# Fitting an antibody Fv to the ribonuclease VapC22

The starting design was an antibody Fv modelled against ribonuclease VapC22 from Rhodobacterales. All structures and binding effects described here are predictions and should not be taken as experimental findings.

Target sequence: MSRYLLDTHAWAFLHLDRSRMPVATLQTLEQADEIFISPISAFEIAQKVRIGKWPEAAPLLTRFAELVGRDGTREATLTAEISLHAGVMDWPHRDPFDRILAATAEVLDLTLVTMDRAFATRSGLRTFW

Starting design: VH: QVQLQQSGPELVRPGVSVKISCKGSGYKFTGYLMHWVKQSHAESLEWIGVIVPHNGETNYNQKFKDKATMTVDISSSTAYLELARLTSEDSAIYYCARFDLKSGDDHYWGQGTLVTVSS VL: DIVMTQTPKFLLVSAGDKVTITCKASQSILEHLTWYQQKPGQSPKLLIYYADNRATGVPDRFTGSGYGTDFTFTISTVQAEDLAVYFCQQEFDQTDTFGGGTKVEIK

Predicted structure:
Amino acid sequence: MSRYLLDTHAWAFLHLDRSRMPVATLQTLEQADEIFISPISAFEIAQKVRIGKWPEAAPLLTRFAELVGRDGTREATLTAEISLHAGVMDWPHRDPFDRILAATAEVLDLTLVTMDRAFATRSGLRTFW
Amino acid sequence: QVQLQQSGPELVRPGVSVKISCKGSGYKFTGYLMHWVKQSHAESLEWIGVIVPHNGETNYNQKFKDKATMTVDISSSTAYLELARLTSEDSAIYYCARFDLKSGDDHYWGQGTLVTVSS
Amino acid sequence: DIVMTQTPKFLLVSAGDKVTITCKASQSILEHLTWYQQKPGQSPKLLIYYADNRATGVPDRFTGSGYGTDFTFTISTVQAEDLAVYFCQQEFDQTDTFGGGTKVEIK
């Protein structure tokens, strides 16, 4: 019933610094039926750590599989269907990571957990923060 | 070519309201957030809030919550800022703006609307 | 709210001088800091995004650096046309905030 997709920063804060998340968001996630993380978030974290833009996220690289399996978070599939949808969506927002996350949420019928207001411009996408 | 064209200067008395317009052209109006910013003097930029054009949802800076009302008219691609019960402290230049964090060339500002509140 | 503290408030410099402006965030905003230039009578113009990326067409003399809470903007050799007010802006959370601005004048 309650099925969520975490965006990259939401997942990172959940494991690195929960004080950056609203208390209501944490409570909602604790009672969720399903929580997903996208493989594209793993890529985004790894890339940002490699290029020096997010050094404190480095522990998440070595612990990704452990954290996903241990906390009941599921890895959302990143299929060709999702990638094609992300590429063709009639949404002017150009960031490919965000387009893939929005497409994942739409195709898999998930609510996206994000602090990024840009997602509000995608009509029909459910967001929560 | 993206343009944000604002309505002209307003000279008003204390206690009245004013409504400023911002017409967006050269882009899909409903596809981007619209921000409003107050500039009281050269060294003072204050964020008023943001509106989502396709559904009218708003998020206000708490300081402006009882002063400002943001609306949009999708059919004319125009955003509005209404300022209530004006005082001399409301005299400022007001900007509409379209911010995009993910691009080095997708920050667009209107030309500004001067509001002068005189007694 | 994330408070942005920008210093100095005013600089009077000679052409060719190095200008250094700092912004300090009250909590980490990672690299989500933007620098604007506003010349007299004009709207703000984007110079630097994501702390250290120059916007298209911005000269090499303008640089940004920093991460987390401490950010620096530099004009390596200031020119007469750089007379402006400079602002930082954080775009990390759901309430955008600006620094207090730095007026740069050329003597």

Numbering runs sequentially along each chain. Antibody residues are marked heavy or light, and unmarked residues belong to the target.

The heavy chain lay against P92 and the stretch from R117 to S123, with CDR-H3 forming salt bridges to R94, D95 and D98. The light chain covered F13, R20, M115 and the segment from K53 to E56, and reached R117 through CDR-L3.

## Trial 1

The first trial combined heavy L101Q, heavy S103D and light L30I. Heavy L101 had no steady contact, heavy S103 grazed R94, and light L30 rested on W54. Predicted binding rose over the starting design, and this variant became the reference.

Heavy D103 formed a salt bridge with R94, light I30 stayed against W54, and heavy Q101 remained unengaged. The new charge pair plausibly helped, though no substitution was tested alone.

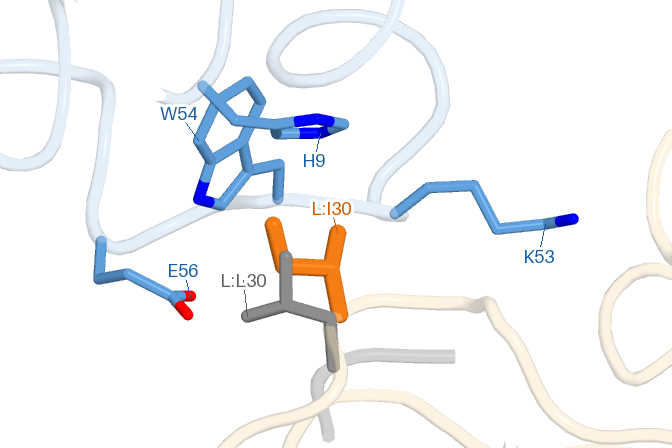
Light L30I near target H9, K53, W54 and E56, with the old side chain gray, the new one orange and target residues blue. The close-ups each come from a single predicted structure, whose polar contacts are dashed; a bond that most other predictions lack is treated as absent in the text.

## Trial 2

Next came heavy T30L, light S28D and light N53S. Light S28 hydrogen-bonded to E56 and, through its backbone, to R20; heavy T30 brushed T121, and light N53 brushed K53. Modelled binding showed a large loss relative to the reference.

Light D28 gained a salt bridge with R20 but sat close to the like-charged E56, which may have outweighed it. The other positions stayed peripheral.

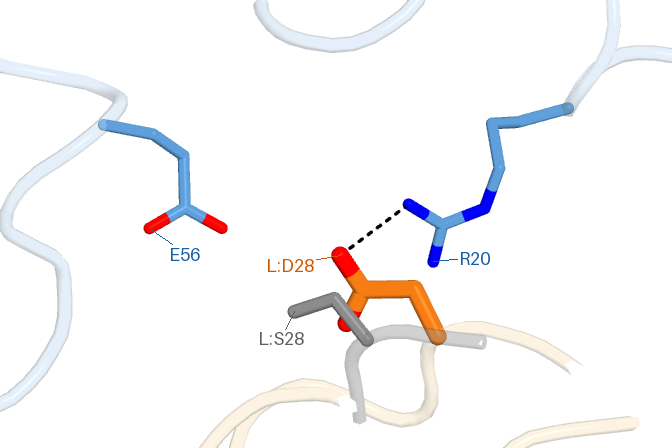
Light S28D with target R20 and E56.

## Trial 3

Heavy T30K, L33D and H54N were tried together. Heavy T30 skimmed T121, heavy L33 lay against R117 and T121, and heavy H54 touched T121 and S123 while hydrogen-bonding to the A120 backbone. The complex was predicted to be far weaker than the reference.

The variant could not be placed reliably, so its contacts were unknown. Losing the leucine and histidine packing is one possible explanation.

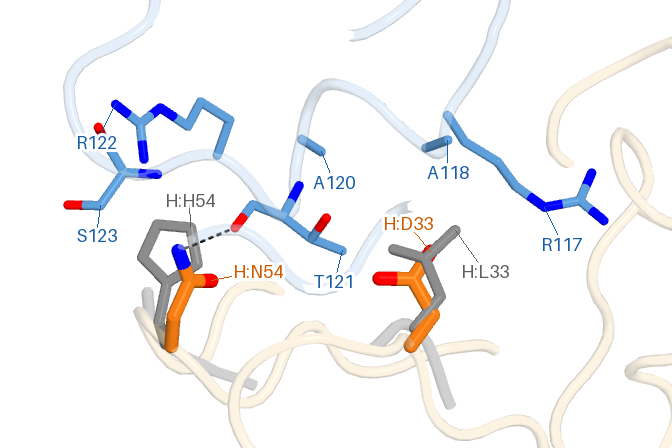
Heavy H54N and L33D beside target R117, A118 and A120 through S123.

## Trial 4

This trial made heavy Y32R, light S28R and light T95Q. Heavy Y32 rested on P92, light S28 bonded to R20 and E56, and light T95 grazed R117. Predicted binding went down.

Heavy R32 still touched P92, and light R28 formed a salt bridge with E56, but light Q27 lost its packing with R20, as did light Q94 with W129. Offering E56 an opposite charge was not enough in this combination.

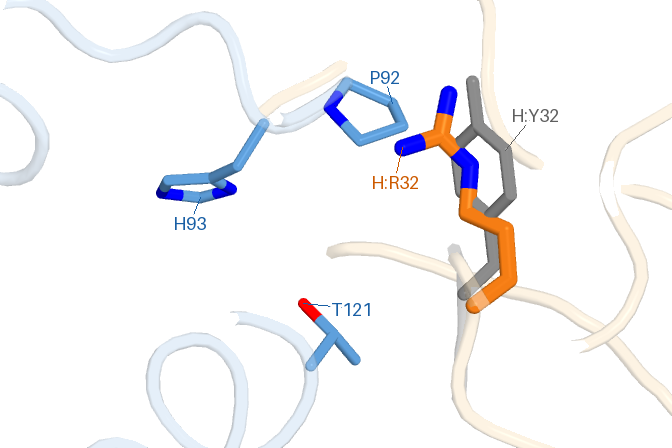
Heavy Y32R with target P92, H93 and T121.

## Trial 5

Heavy N59D accompanied light S28D and F92M. Heavy N59 lay at the edge of R117, light S28 linked R20 and E56, and light F92 nestled against H9, F13 and M115. The computed result was a loss in binding relative to the reference.

Heavy D59 gained a salt bridge to R117 while light D96 lost its own. Light M92 retained only F13, and light D28 again approached E56. Reduced packing and charge repulsion may both have contributed.

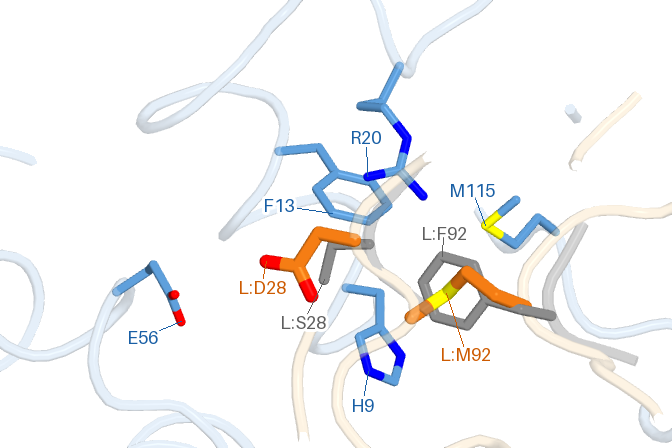
Light F92M and S28D with target H9, F13, R20, E56 and M115.

## Trial 6

Heavy L33Y, light F92W and light D96Y each introduced a larger aromatic side chain. Heavy L33 contacted R117 and T121, light F92 covered H9, F13 and M115, and light D96 paired with R117. The modelled complex was much weaker than the reference.

No dependable binding arrangement emerged. Crowding, or removal of the acid facing R117, could have been responsible.

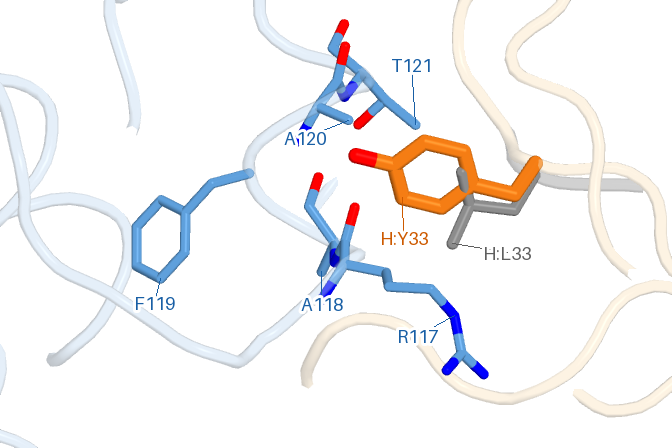
Heavy L33Y, laid onto the earlier design's pose, beside target R117 through T121.

## Trial 7

Light S28D, I30V and D96E altered the serine bonded to R20 and E56, the isoleucine against W54 and the aspartate paired with R117. Predicted binding fell sharply.

The variant's position on the target was uncertain. Light I30V and D96E were chemically conservative, but light S28D, already present in earlier losses, prevented judging them separately.

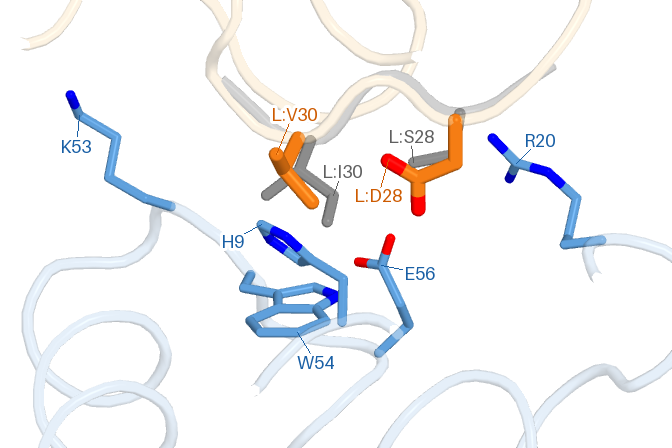
Light S28D and I30V, laid onto the earlier design's pose, near target H9, R20, K53, W54 and E56.

## Trial 8

Here the substitutions were heavy D103L, light E31Y and light Q94Y. Heavy D103 paired with R94, and light E31 with K48 and K53; light Q94 touched W129 and made a backbone hydrogen bond to R117. Computed binding showed a large loss against the reference.

Heavy L103 still touched R94, light Y31 met both lysines and hydrogen-bonded to K48, and light Y94 lay against R117. The salt bridges were gone, suggesting that neutral contact was a poor substitute at these basic residues.

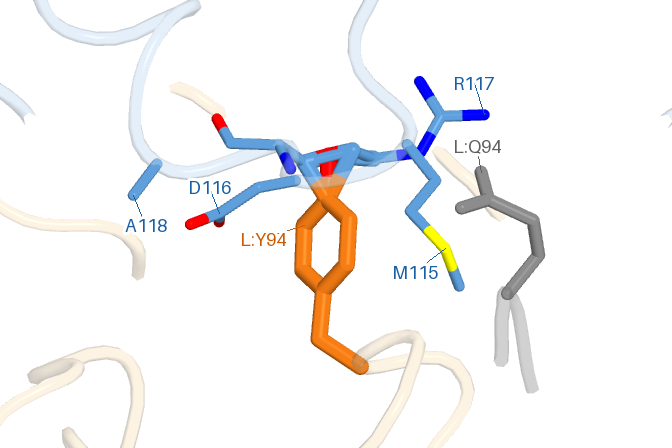
Light Q94Y, with the old binder laid onto the new pose, beside target M115 through A118.

## Trial 9

Heavy D103Y, light D52N and light F92G replaced the acids paired with R94 and K53, and the ring against H9, F13 and M115. The complex was predicted to hold far less tightly than the reference.

Heavy Y103 lay against R94 and D95, light N52 hydrogen-bonded to K53, and light G92 only brushed M115. Light I30 picked up H9 and F13, apparently too little to offset the missing ring and charges.

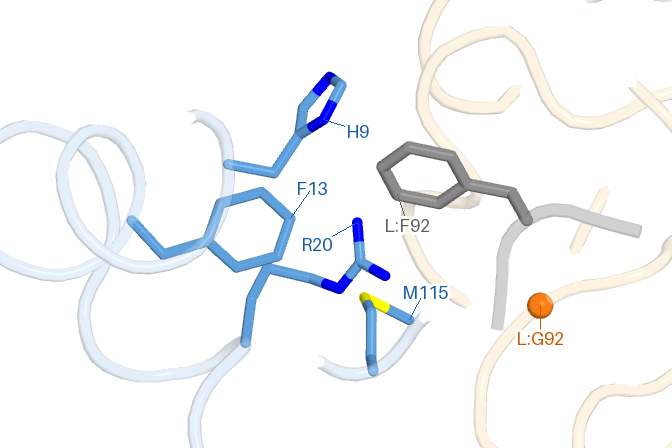
Light F92G with target H9, F13, R20 and M115.

## Trial 10

Heavy Y32K was combined with light F92L and T95K. Heavy Y32 sat on P92, light F92 against H9, F13 and M115, and light T95 at the fringe of R117. Predicted binding declined.

Heavy K32 kept P92, light L92 lost F13, and light K95 found no steady partner. Backbone hydrogen bonds from light D93 and Q94 to R117 also disappeared. Like methionine, leucine seemed to cover the patch less fully than phenylalanine.

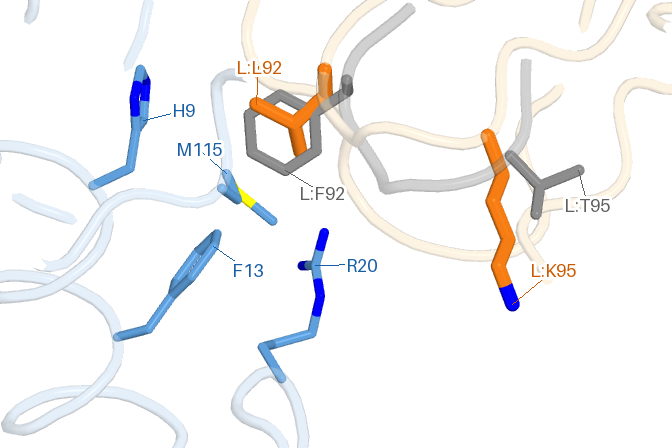
Light F92L and T95K with target H9, F13, R20 and M115.

## Trial 11

The substitutions were heavy G31A, heavy L33F and light I30L. Heavy G31 grazed P92 and T121, heavy L33 contacted R117 and T121, and light I30 met W54. Modelled binding showed a steep loss relative to the reference.

No trustworthy pose was found. Every variant replacing heavy L33 had ended this way, hinting that leucine's shape mattered, although other substitutions were always present.

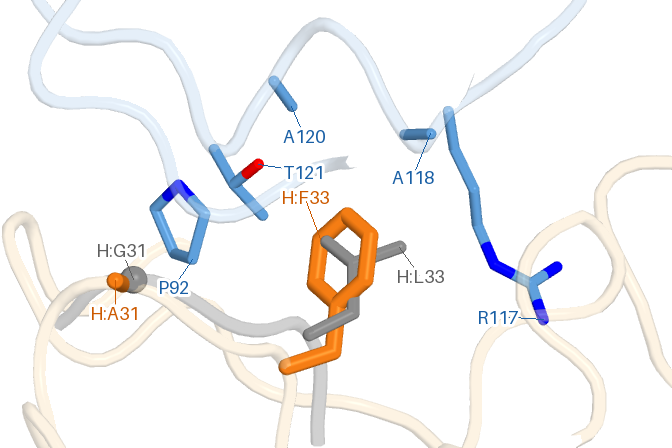
Heavy L33F and G31A near target P92, R117, A118, A120 and T121.

## Trial 12

Heavy G31H joined light Q27W and S28W. Heavy G31 skimmed P92 and T121, light Q27 hydrogen-bonded to R20, and light S28 bonded to R20 and E56. The predicted complex was weaker than the reference.

Heavy H31 settled against P92, light W27 against S19 and R20, and light W28 against R20 and E56. The tryptophans traded hydrogen bonds for packing, probably a poor exchange on this charged surface.

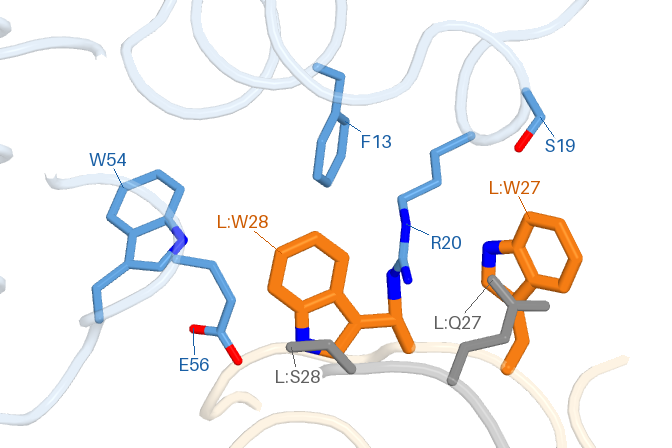
Light S28W and Q27W with target F13, S19, R20, W54 and E56.

## Trial 13

This trial introduced heavy G31D, light E31D and light Y50I. Heavy G31 lightly touched P92 and T121, light E31 paired with K48 and K53, and light Y50 hydrogen-bonded to K53 through its backbone. Predicted binding rose, making this variant the new reference.

Heavy D31 rested against P92, light D31 preserved the salt bridges, and light I50 kept the backbone bond. Heavy K28 lost its salt bridge with D90. These modest shifts did not clearly explain the gain.

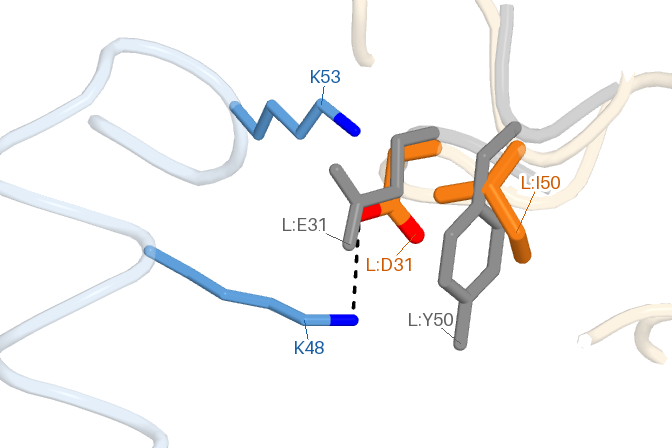
Light E31D and Y50I with target K48 and K53.

## Trial 14

Light I50V, D52L and N53Y all faced K53, which light I50 had met through its backbone, light D52 through a salt bridge and light N53 only glancingly. Computed binding showed a loss relative to the reference.

Light V50 kept the backbone bond and light Y53 stayed marginal, while light L52 offered only packing. The missing salt bridge was the likeliest cause.

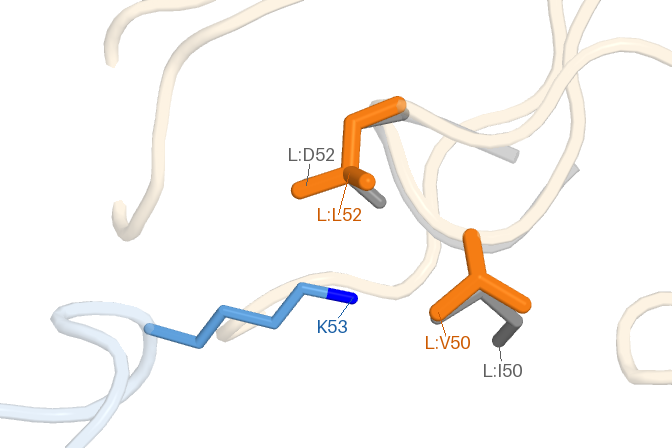
Light D52L and I50V with target K53.

## The final design and what the target wants

The best design came from trial 13 and was predicted to bind far better than the start, with a confidently modelled interface. It carried heavy G31D, L101Q and S103D, and light L30I, E31D and Y50I.

Final design: VH: QVQLQQSGPELVRPGVSVKISCKGSGYKFTDYLMHWVKQSHAESLEWIGVIVPHNGETNYNQKFKDKATMTVDISSSTAYLELARLTSEDSAIYYCARFDQKDGDDHYWGQGTLVTVSS VL: DIVMTQTPKFLLVSAGDKVTITCKASQSIIDHLTWYQQKPGQSPKLLIYIADNRATGVPDRFTGSGYGTDFTFTISTVQAEDLAVYFCQQEFDQTDTFGGGTKVEIK

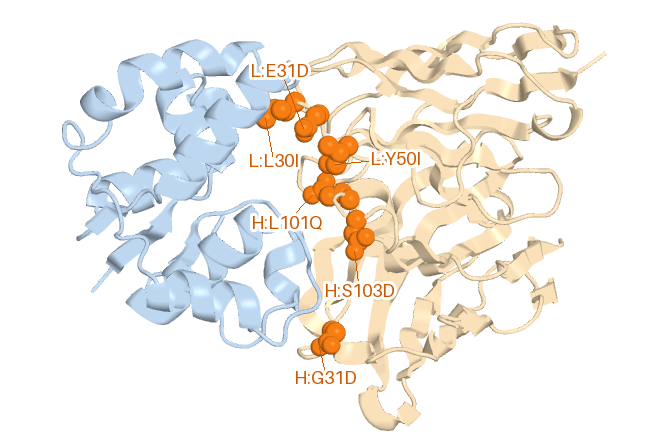
The whole final complex, with the target pale blue, the binder pale orange and side chains that differ from the start as orange spheres.

Because substitutions came in groups, preferences at single positions remain inferences. The predictions favored acids facing the target's basic residues: heavy D103 at R94, light D31 at K48 and K53, light D52 at K53, and light D96 at R117. They also favored closely fitted packing, with light F92 against H9, F13 and M115, heavy L33 against R117 and T121, and light I30 against W54. Around R20 and E56, they preferred the neutral hydrogen bonding of light Q27 and S28.

The predictions argued against neutralizing those acids, replacing light F92 or heavy L33, putting a basic residue in place of heavy Y32, or placing a charged or bulky side chain at light position 28.